# Substitutions in a minibinder directed at flavodoxin

The site on flavodoxin posed a mixed chemical problem: a helical stretch rich in nonpolar residues lay beside loops containing aromatic rings, charged side chains and exposed backbone. A partner for such a surface must fit its shape while compensating for the water displaced from its polar groups.

Target sequence: MSNKPIDLKKLVIYYSFEGNTRFIAEAIARSIDADILELKPKQEIASKGFMKYVWGGSQVVMKKRPELCPLDVDPLDYDVIFIGSPVWAWTFAPPLNTFFDAVKITKKKVALFSCNGGQNGKTFDNMEAVLQSNEVIGKIEFLDPLKKNKEKNAEKAEEWAKTIVNNL

Starting 64-residue minibinder: DDEDLSEEERQEMDRPLFTAAIKKYLKLDELIEKGDSKNIEKLKALREKYGKLIMKLYKKNMSF

Predicted structure:
Amino acid sequence: MSNKPIDLKKLVIYYSFEGNTRFIAEAIARSIDADILELKPKQEIASKGFMKYVWGGSQVVMKKRPELCPLDVDPLDYDVIFIGSPVWAWTFAPPLNTFFDAVKITKKKVALFSCNGGQNGKTFDNMEAVLQSNEVIGKIEFLDPLKKNKEKNAEKAEEWAKTIVNNL
Amino acid sequence: DDEDLSEEERQEMDRPLFTAAIKKYLKLDELIEKGDSKNIEKLKALREKYGKLIMKLYKKNMSF
């Protein structure tokens, strides 16, 4: 049996609130033929406008671990895992807390991506701290990709993801 | 002076203020929802004040 590195199972895991991170995650998954797993809180923030800042920030400050809908796939079955989050209050969003508590990813190749409104803060530092038993093989951030340079950001995500996979 | 601060240093100054504002907003929200206070209109005004502070500190640092 002559299997090549291109037979590696690839997964894109993400949480998205208003679609920025979903847009990037979908571009990545399509570009490398990866499976995709959306982290879906059982109850989502209903607030719009001003109140989304209060709710989003409060979830981070209070270190919330929102209950998630059942995961459609087992991340541990995959060889290469892309993990994406919006940046909330200078770090990754709380649904990833629940995910990291529930699924102990270890000895995997992981690539990190984020969507921010101007600053990434400690998002990757905090993700790396949780994922320290893994090999972090890439990191990339996007600035408001649905609002700013949408097509260029999709190309950036696709090129980055292909580079990650090609260097495996 | 603010102009001498790096973006990282500004974030470190803003984070405790943001955290405190969130906690105060949530406490005021709880008191208002329970309806126990004799000064409900004062509580609503304070909640709005902290809400504006939260927005000011947060607007450049979050993508949804």

None of these binders was made or assayed; all structures and outcomes were computed. Each trial modified the baseline, meaning the best design up to that point, and was compared with it. All substitutions were in the binder.

Trial 1. I22V shortened a branched side chain in helix 1. The starting design could not be placed reliably on the target, so its contacts were unknown. The variant performed about the same in silico, also lacked a dependable pose, and was not kept.

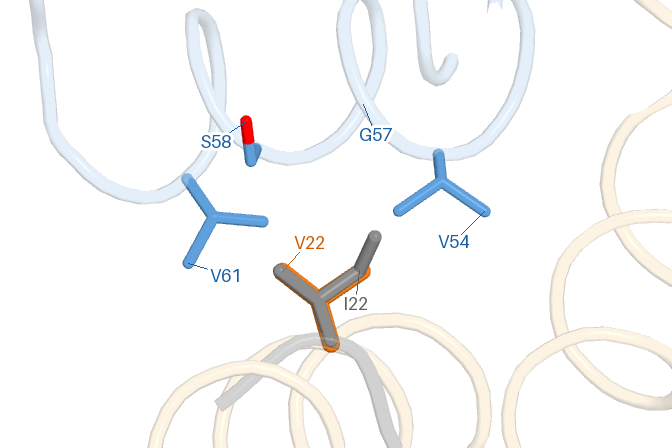
Binder substitution I22V is shown with target V54, G57, S58 and V61, with the old side chain gray, the new one orange and target residues blue. The close-ups each come from a single predicted structure, whose polar contacts are dashed; the text goes by what most predictions agree on, which may be fewer bonds.

Trial 2. R15K+F18M exchanged one positive side chain for another and an aromatic ring for a flexible thioether, both in helix 1. Predicted binding hardly moved. The binder's placement remained uncertain, and the pair was dropped.

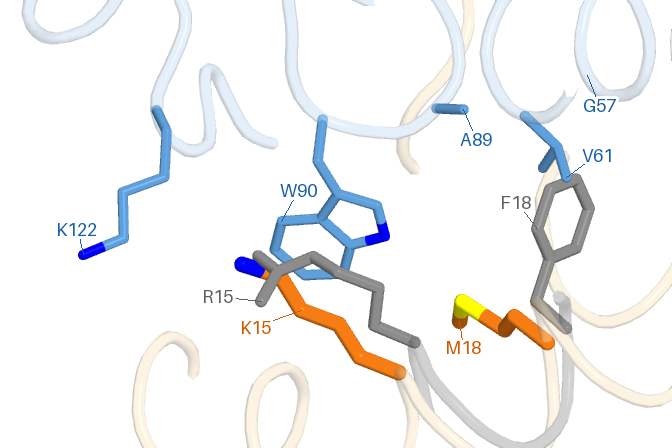
R15K+F18M is shown with target G57, V61, A89, W90 and K122.

Trial 3. I54T+M62T put small polar residues at nonpolar positions in helix 2 and the C-terminal loop. The pair roughly matched the baseline in silico. The model did place T54 against target V54 and T62 against target Y53 and W88, but these contacts brought no evident advantage, and neither substitution was retained.

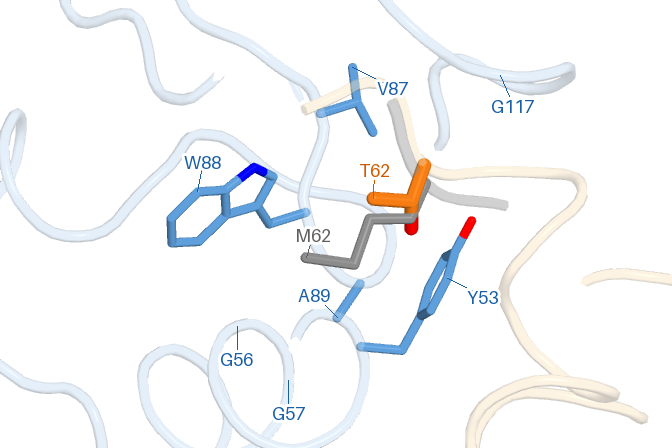
M62T is shown with target Y53, G56, G57, V87, W88, A89 and G117.

Trial 4. R15I replaced a charge in helix 1 with a branched hydrocarbon. It was predicted to leave binding about unchanged, with no trustworthy interface to interpret. The baseline kept R15.

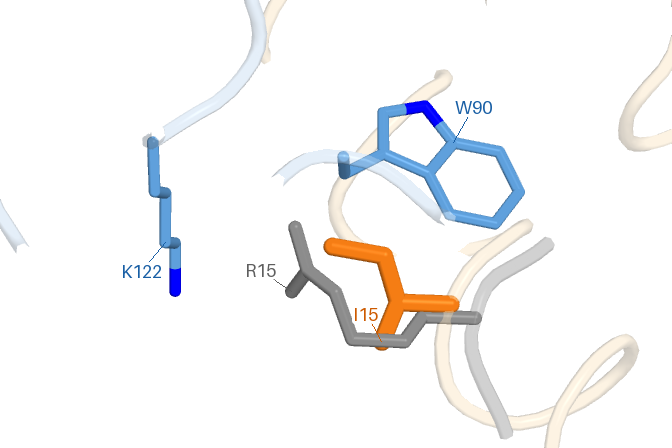
R15I is shown with target W90 and K122.

Trial 5. L26V introduced a smaller residue, generally less suited to helices, into helix 1. The computed outcome was neutral and the pose unresolved, so L26 stayed.

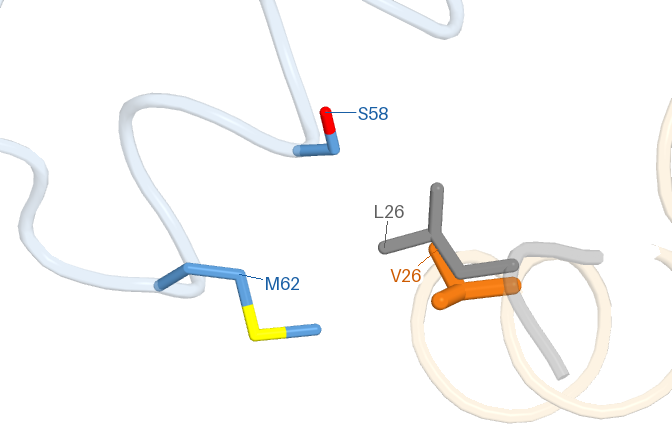
L26V is shown with target S58 and M62.

Trial 6. E7Q removed a negative charge near the start of helix 1 while preserving size. The variant ran level with the baseline in silico, found no settled position on the target, and was set aside.

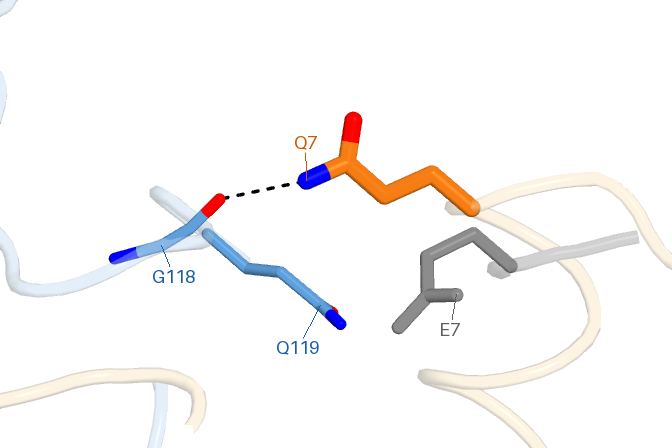
E7Q is shown with target G118 and Q119.

Trial 7. D14E lengthened an acidic side chain in helix 1 by a methylene group. No appreciable change in binding was predicted. Contacts again could not be assigned, and D14 remained.

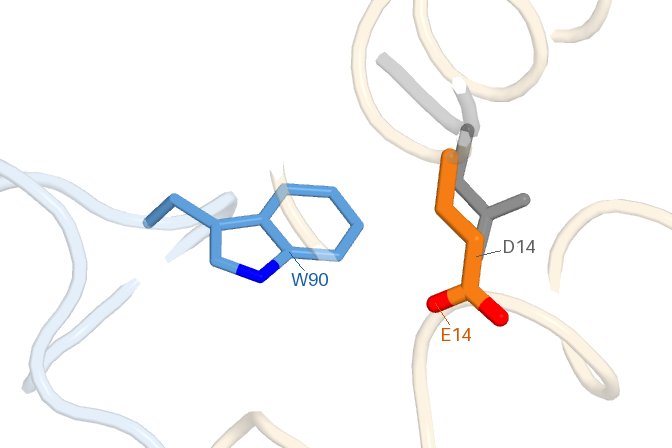
D14E is shown with target W90.

Trial 8. S63G removed a hydroxyl-bearing side chain from the C-terminal loop, allowing more backbone freedom. This made little difference in silico and left the docking ambiguous. The starting design was still the baseline.

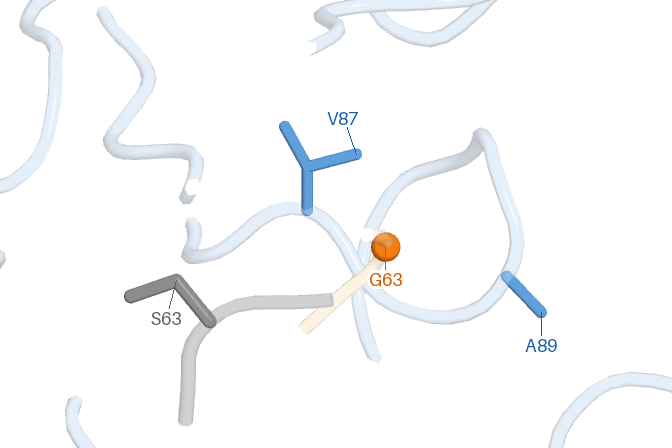
S63G is shown with target V87 and A89, with the old binder laid onto the new pose.

Trial 9. Y58W enlarged an aromatic residue in helix 2 whose contacts were undefined. The substitution was predicted to boost binding greatly and was carried forward. The binder now adopted a well-defined pose, with W58 against target Y53, G56 and W88. Glycine leaves room on a helix surface, and the broader indole probably filled that space between the target's aromatic residues better than tyrosine could, anchoring the binder across helix and loop.

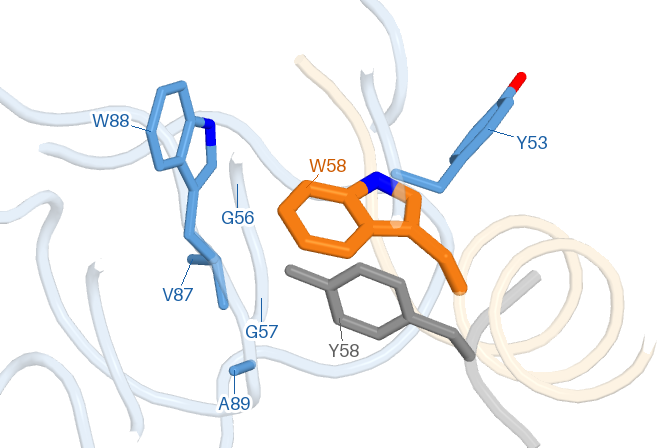
Y58W is shown with target Y53, G56, G57, V87, W88 and A89.

Trial 10. F64R replaced the terminal phenylalanine, which had nestled among target F17, E18, K52, Y53 and W88. The variant underperformed in silico and was rejected. R64 made a backbone hydrogen bond with target E18 but lost the ring's packing and lay near the like-charged target K147. Binder M62 gained a backbone hydrogen bond with target G117, while binder S63 lost its bond to target D144. Lost aromatic packing and charge repulsion were both plausible causes.

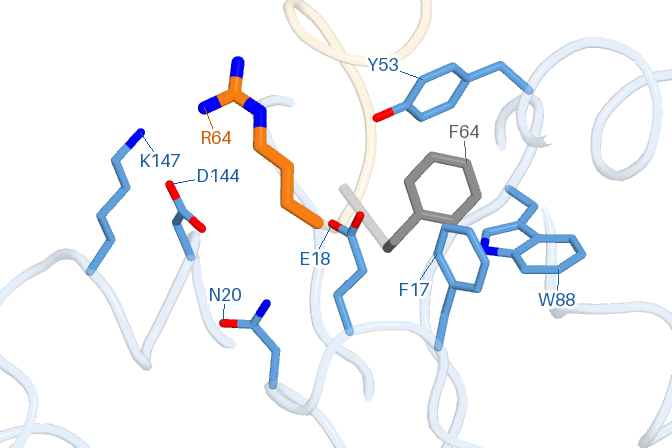
F64R is shown with target F17, E18, N20, Y53, W88, D144 and K147.

Trial 11. R15N shortened and neutralized a helix 1 residue that touched target W90 and K122. Predicted binding stayed about the same, and R15 was retained. N15 still contacted target W90. Relief of the repulsion from K122 may have been offset by lost packing against it, or both effects may have been small.

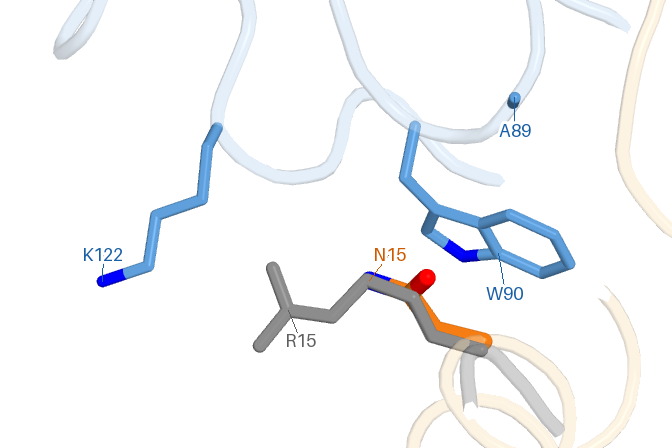
R15N is shown with target A89, W90 and K122.

Trial 12. M62S replaced a loop methionine that lay across target V87, W88, A89 and W90. It outperformed the baseline in silico and was adopted. S62 hydrogen-bonded to the backbone of target V87 and A89, and its own backbone bonded with that of target G117. Elsewhere, binder F18 reached target V61, W58 reached target G57, and N61 bonded to the backbone of target W90, while binder L26 left target S58. A small hydroxyl side chain apparently suited this exposed backbone and may have let neighboring residues settle closer.

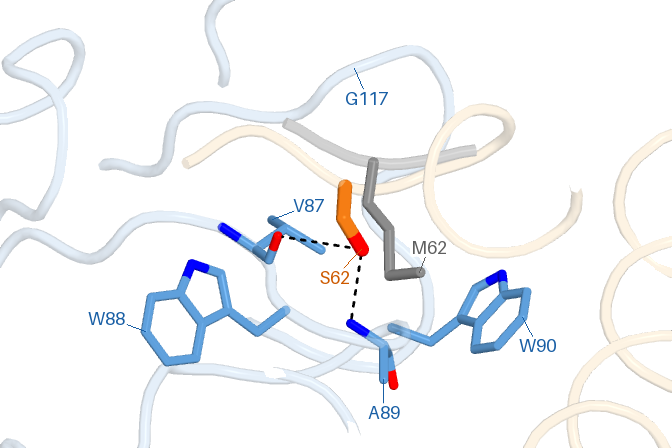
M62S is shown with target V87, W88, A89, W90 and G117.

Trial 13. M55K+N61Y altered helix 2. M55 had rested on target F50 and Y53. N61 had touched target W90 and Q119, bonding through its side chain to the backbone of target A89 and W90, and through its backbone to target G117, G118 and Q119. The pair was predicted to boost binding and entered the baseline. K55 kept the methionine's partners, presumably through its hydrocarbon stem. Y61 still lay against target W90 and Q119 but traded the earlier hydrogen bonds for a backbone bond with W90. Binder S62 gained contact with target W88, whereas binder D14 and K23 lost target W90 and V61, respectively. Aromatic packing may have outweighed the lost bonds, but neither substitution was tried alone.

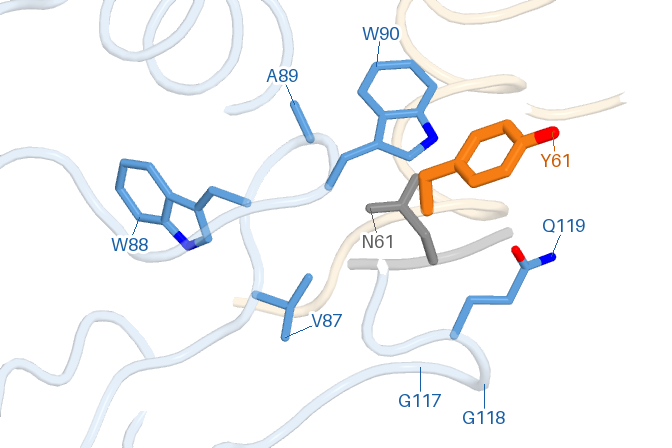
N61Y is shown with target V87, W88, A89, W90, G117, G118 and Q119.

Trial 14. L43D placed an acid at a helix 2 position that had no persistent contact with the target. The result was a near tie in silico, and L43 stayed. D43 also made no lasting contact, which probably explained the indifference.

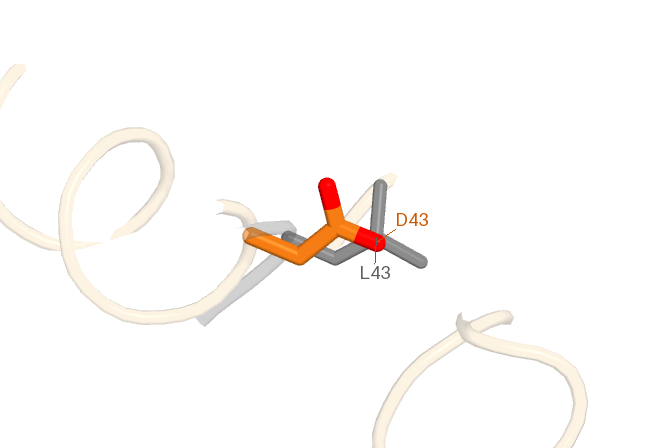
L43D is shown with no target residue close enough to be drawn.

Trial 15. W58D+Y61I removed aromatic rings from helix 2. W58 had contacted target Y53, G56, G57 and W88, and Y61 had contacted target W90 and Q119. The pair underperformed by a wide margin in silico and was discarded. D58 touched only target Y53. I61 kept its packing partners, but its backbone hydrogen bond moved from target W90 to G117. Binder Q11, F18 and S62 lost contacts, while D14, L26 and K60 gained some. Replacing the indole with a small charge in nonpolar surroundings was the likely main cost, consistent with trial 9, although Y61I could have contributed.

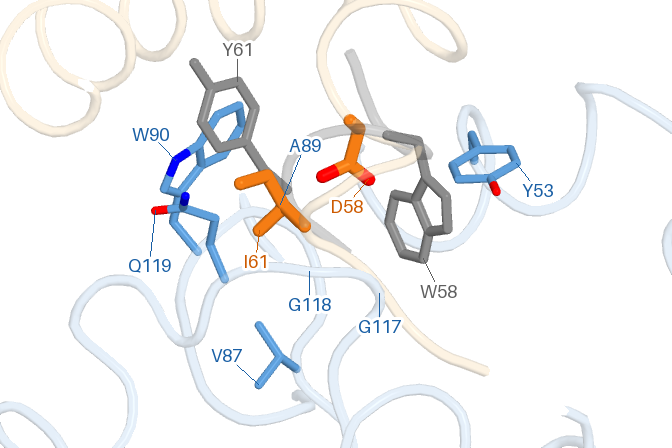
W58D+Y61I is shown with target Y53, V87, A89, W90, G117, G118 and Q119.

Trial 16. E7A+I22W changed helix 1, where E7 only grazed target Q119 and I22 fitted against target V54, G57, S58 and V61. Binding was predicted to diminish sharply, so the baseline stood. A7 remained peripheral. W22 hydrogen-bonded to the backbone of target V54 and spread over G57, S58, V61 and M62 of the same helix. Binder I54 lost target V54 and Y61 lost its backbone bond with target W90, though S62 gained one with target G117. The bulky indole may have shifted the binder, but its effect was not separated from that of E7A.

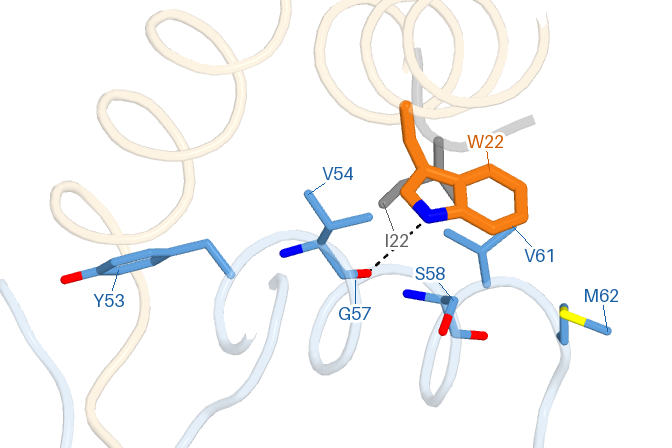
I22W is shown with target Y53, V54, G57, S58, V61 and M62.

Trial 17. R15W+T19L added nonpolar bulk to helix 1. R15 had lain on target W90 near the positive K122, and T19 had touched target V61. In silico, the variant greatly underperformed the baseline and was not kept. W15 contacted target A89 and W90, L19 still met target V61, and binder Y61 lost its backbone bond with target W90. Crowding was possible, but these modest contact changes did not fully explain the decline or implicate either substitution alone.

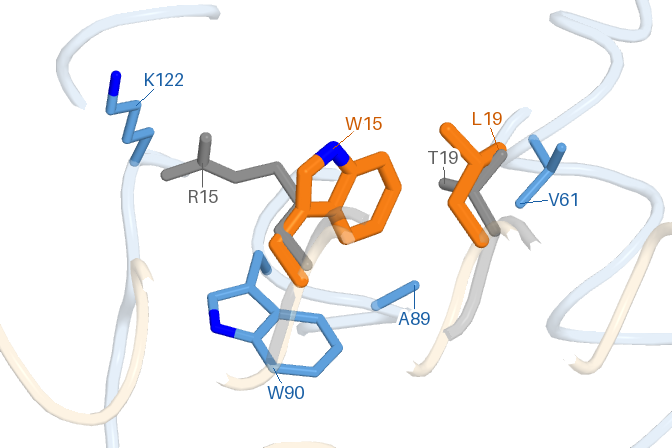
R15W+T19L is shown with target V61, A89, W90 and K122.

The best design carried M55K+Y58W+N61Y+M62S. It far outperformed the starting design in silico, and its interface was modelled with confidence.

Final sequence: DDEDLSEEERQEMDRPLFTAAIKKYLKLDELIEKGDSKNIEKLKALREKYGKLIKKLWKKYSSF

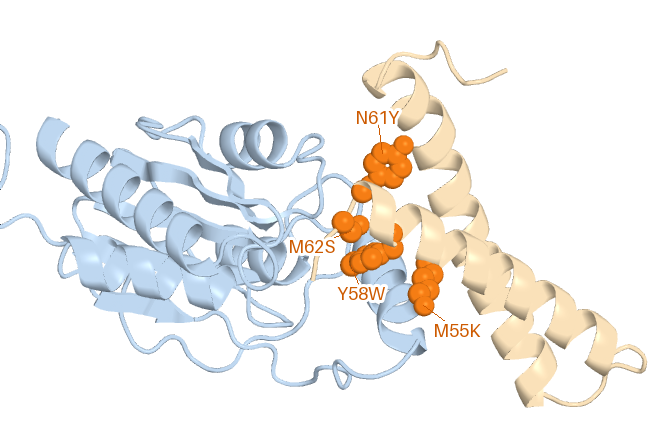
The whole final complex is shown with the target pale blue, the binder pale orange and the side chains that differ from the start as orange spheres.

The predictions favored, above all, tryptophan at binder position 58, spanning target Y53, G56, G57 and W88. In the C-terminal loop, they favored a small hydrogen-bonding side chain, serine, at 62 beside the backbone of target A89, and an aromatic ring at 64 among target F17, Y53 and W88. Between these, binder S63 bonded to target D144. Binder K55 and Y61 were favored as a pair, offering a long side chain to target F50 and Y53 and a ring to target W90 and Q119. On helix 1, the original F18, T19, I22 and Y25 covered the target helix with largely nonpolar contacts, although their individual contributions were not established.

The predictions disfavored arginine at binder position 64, near target K147. They also disfavored the paired substitutions that stripped the rings from 58 and 61 or added bulk at 22 or at 15 and 19. Each of those pairs lost the backbone hydrogen bond between binder position 61 and target W90, suggesting that close fit to this loop was worth preserving when side chains elsewhere were changed.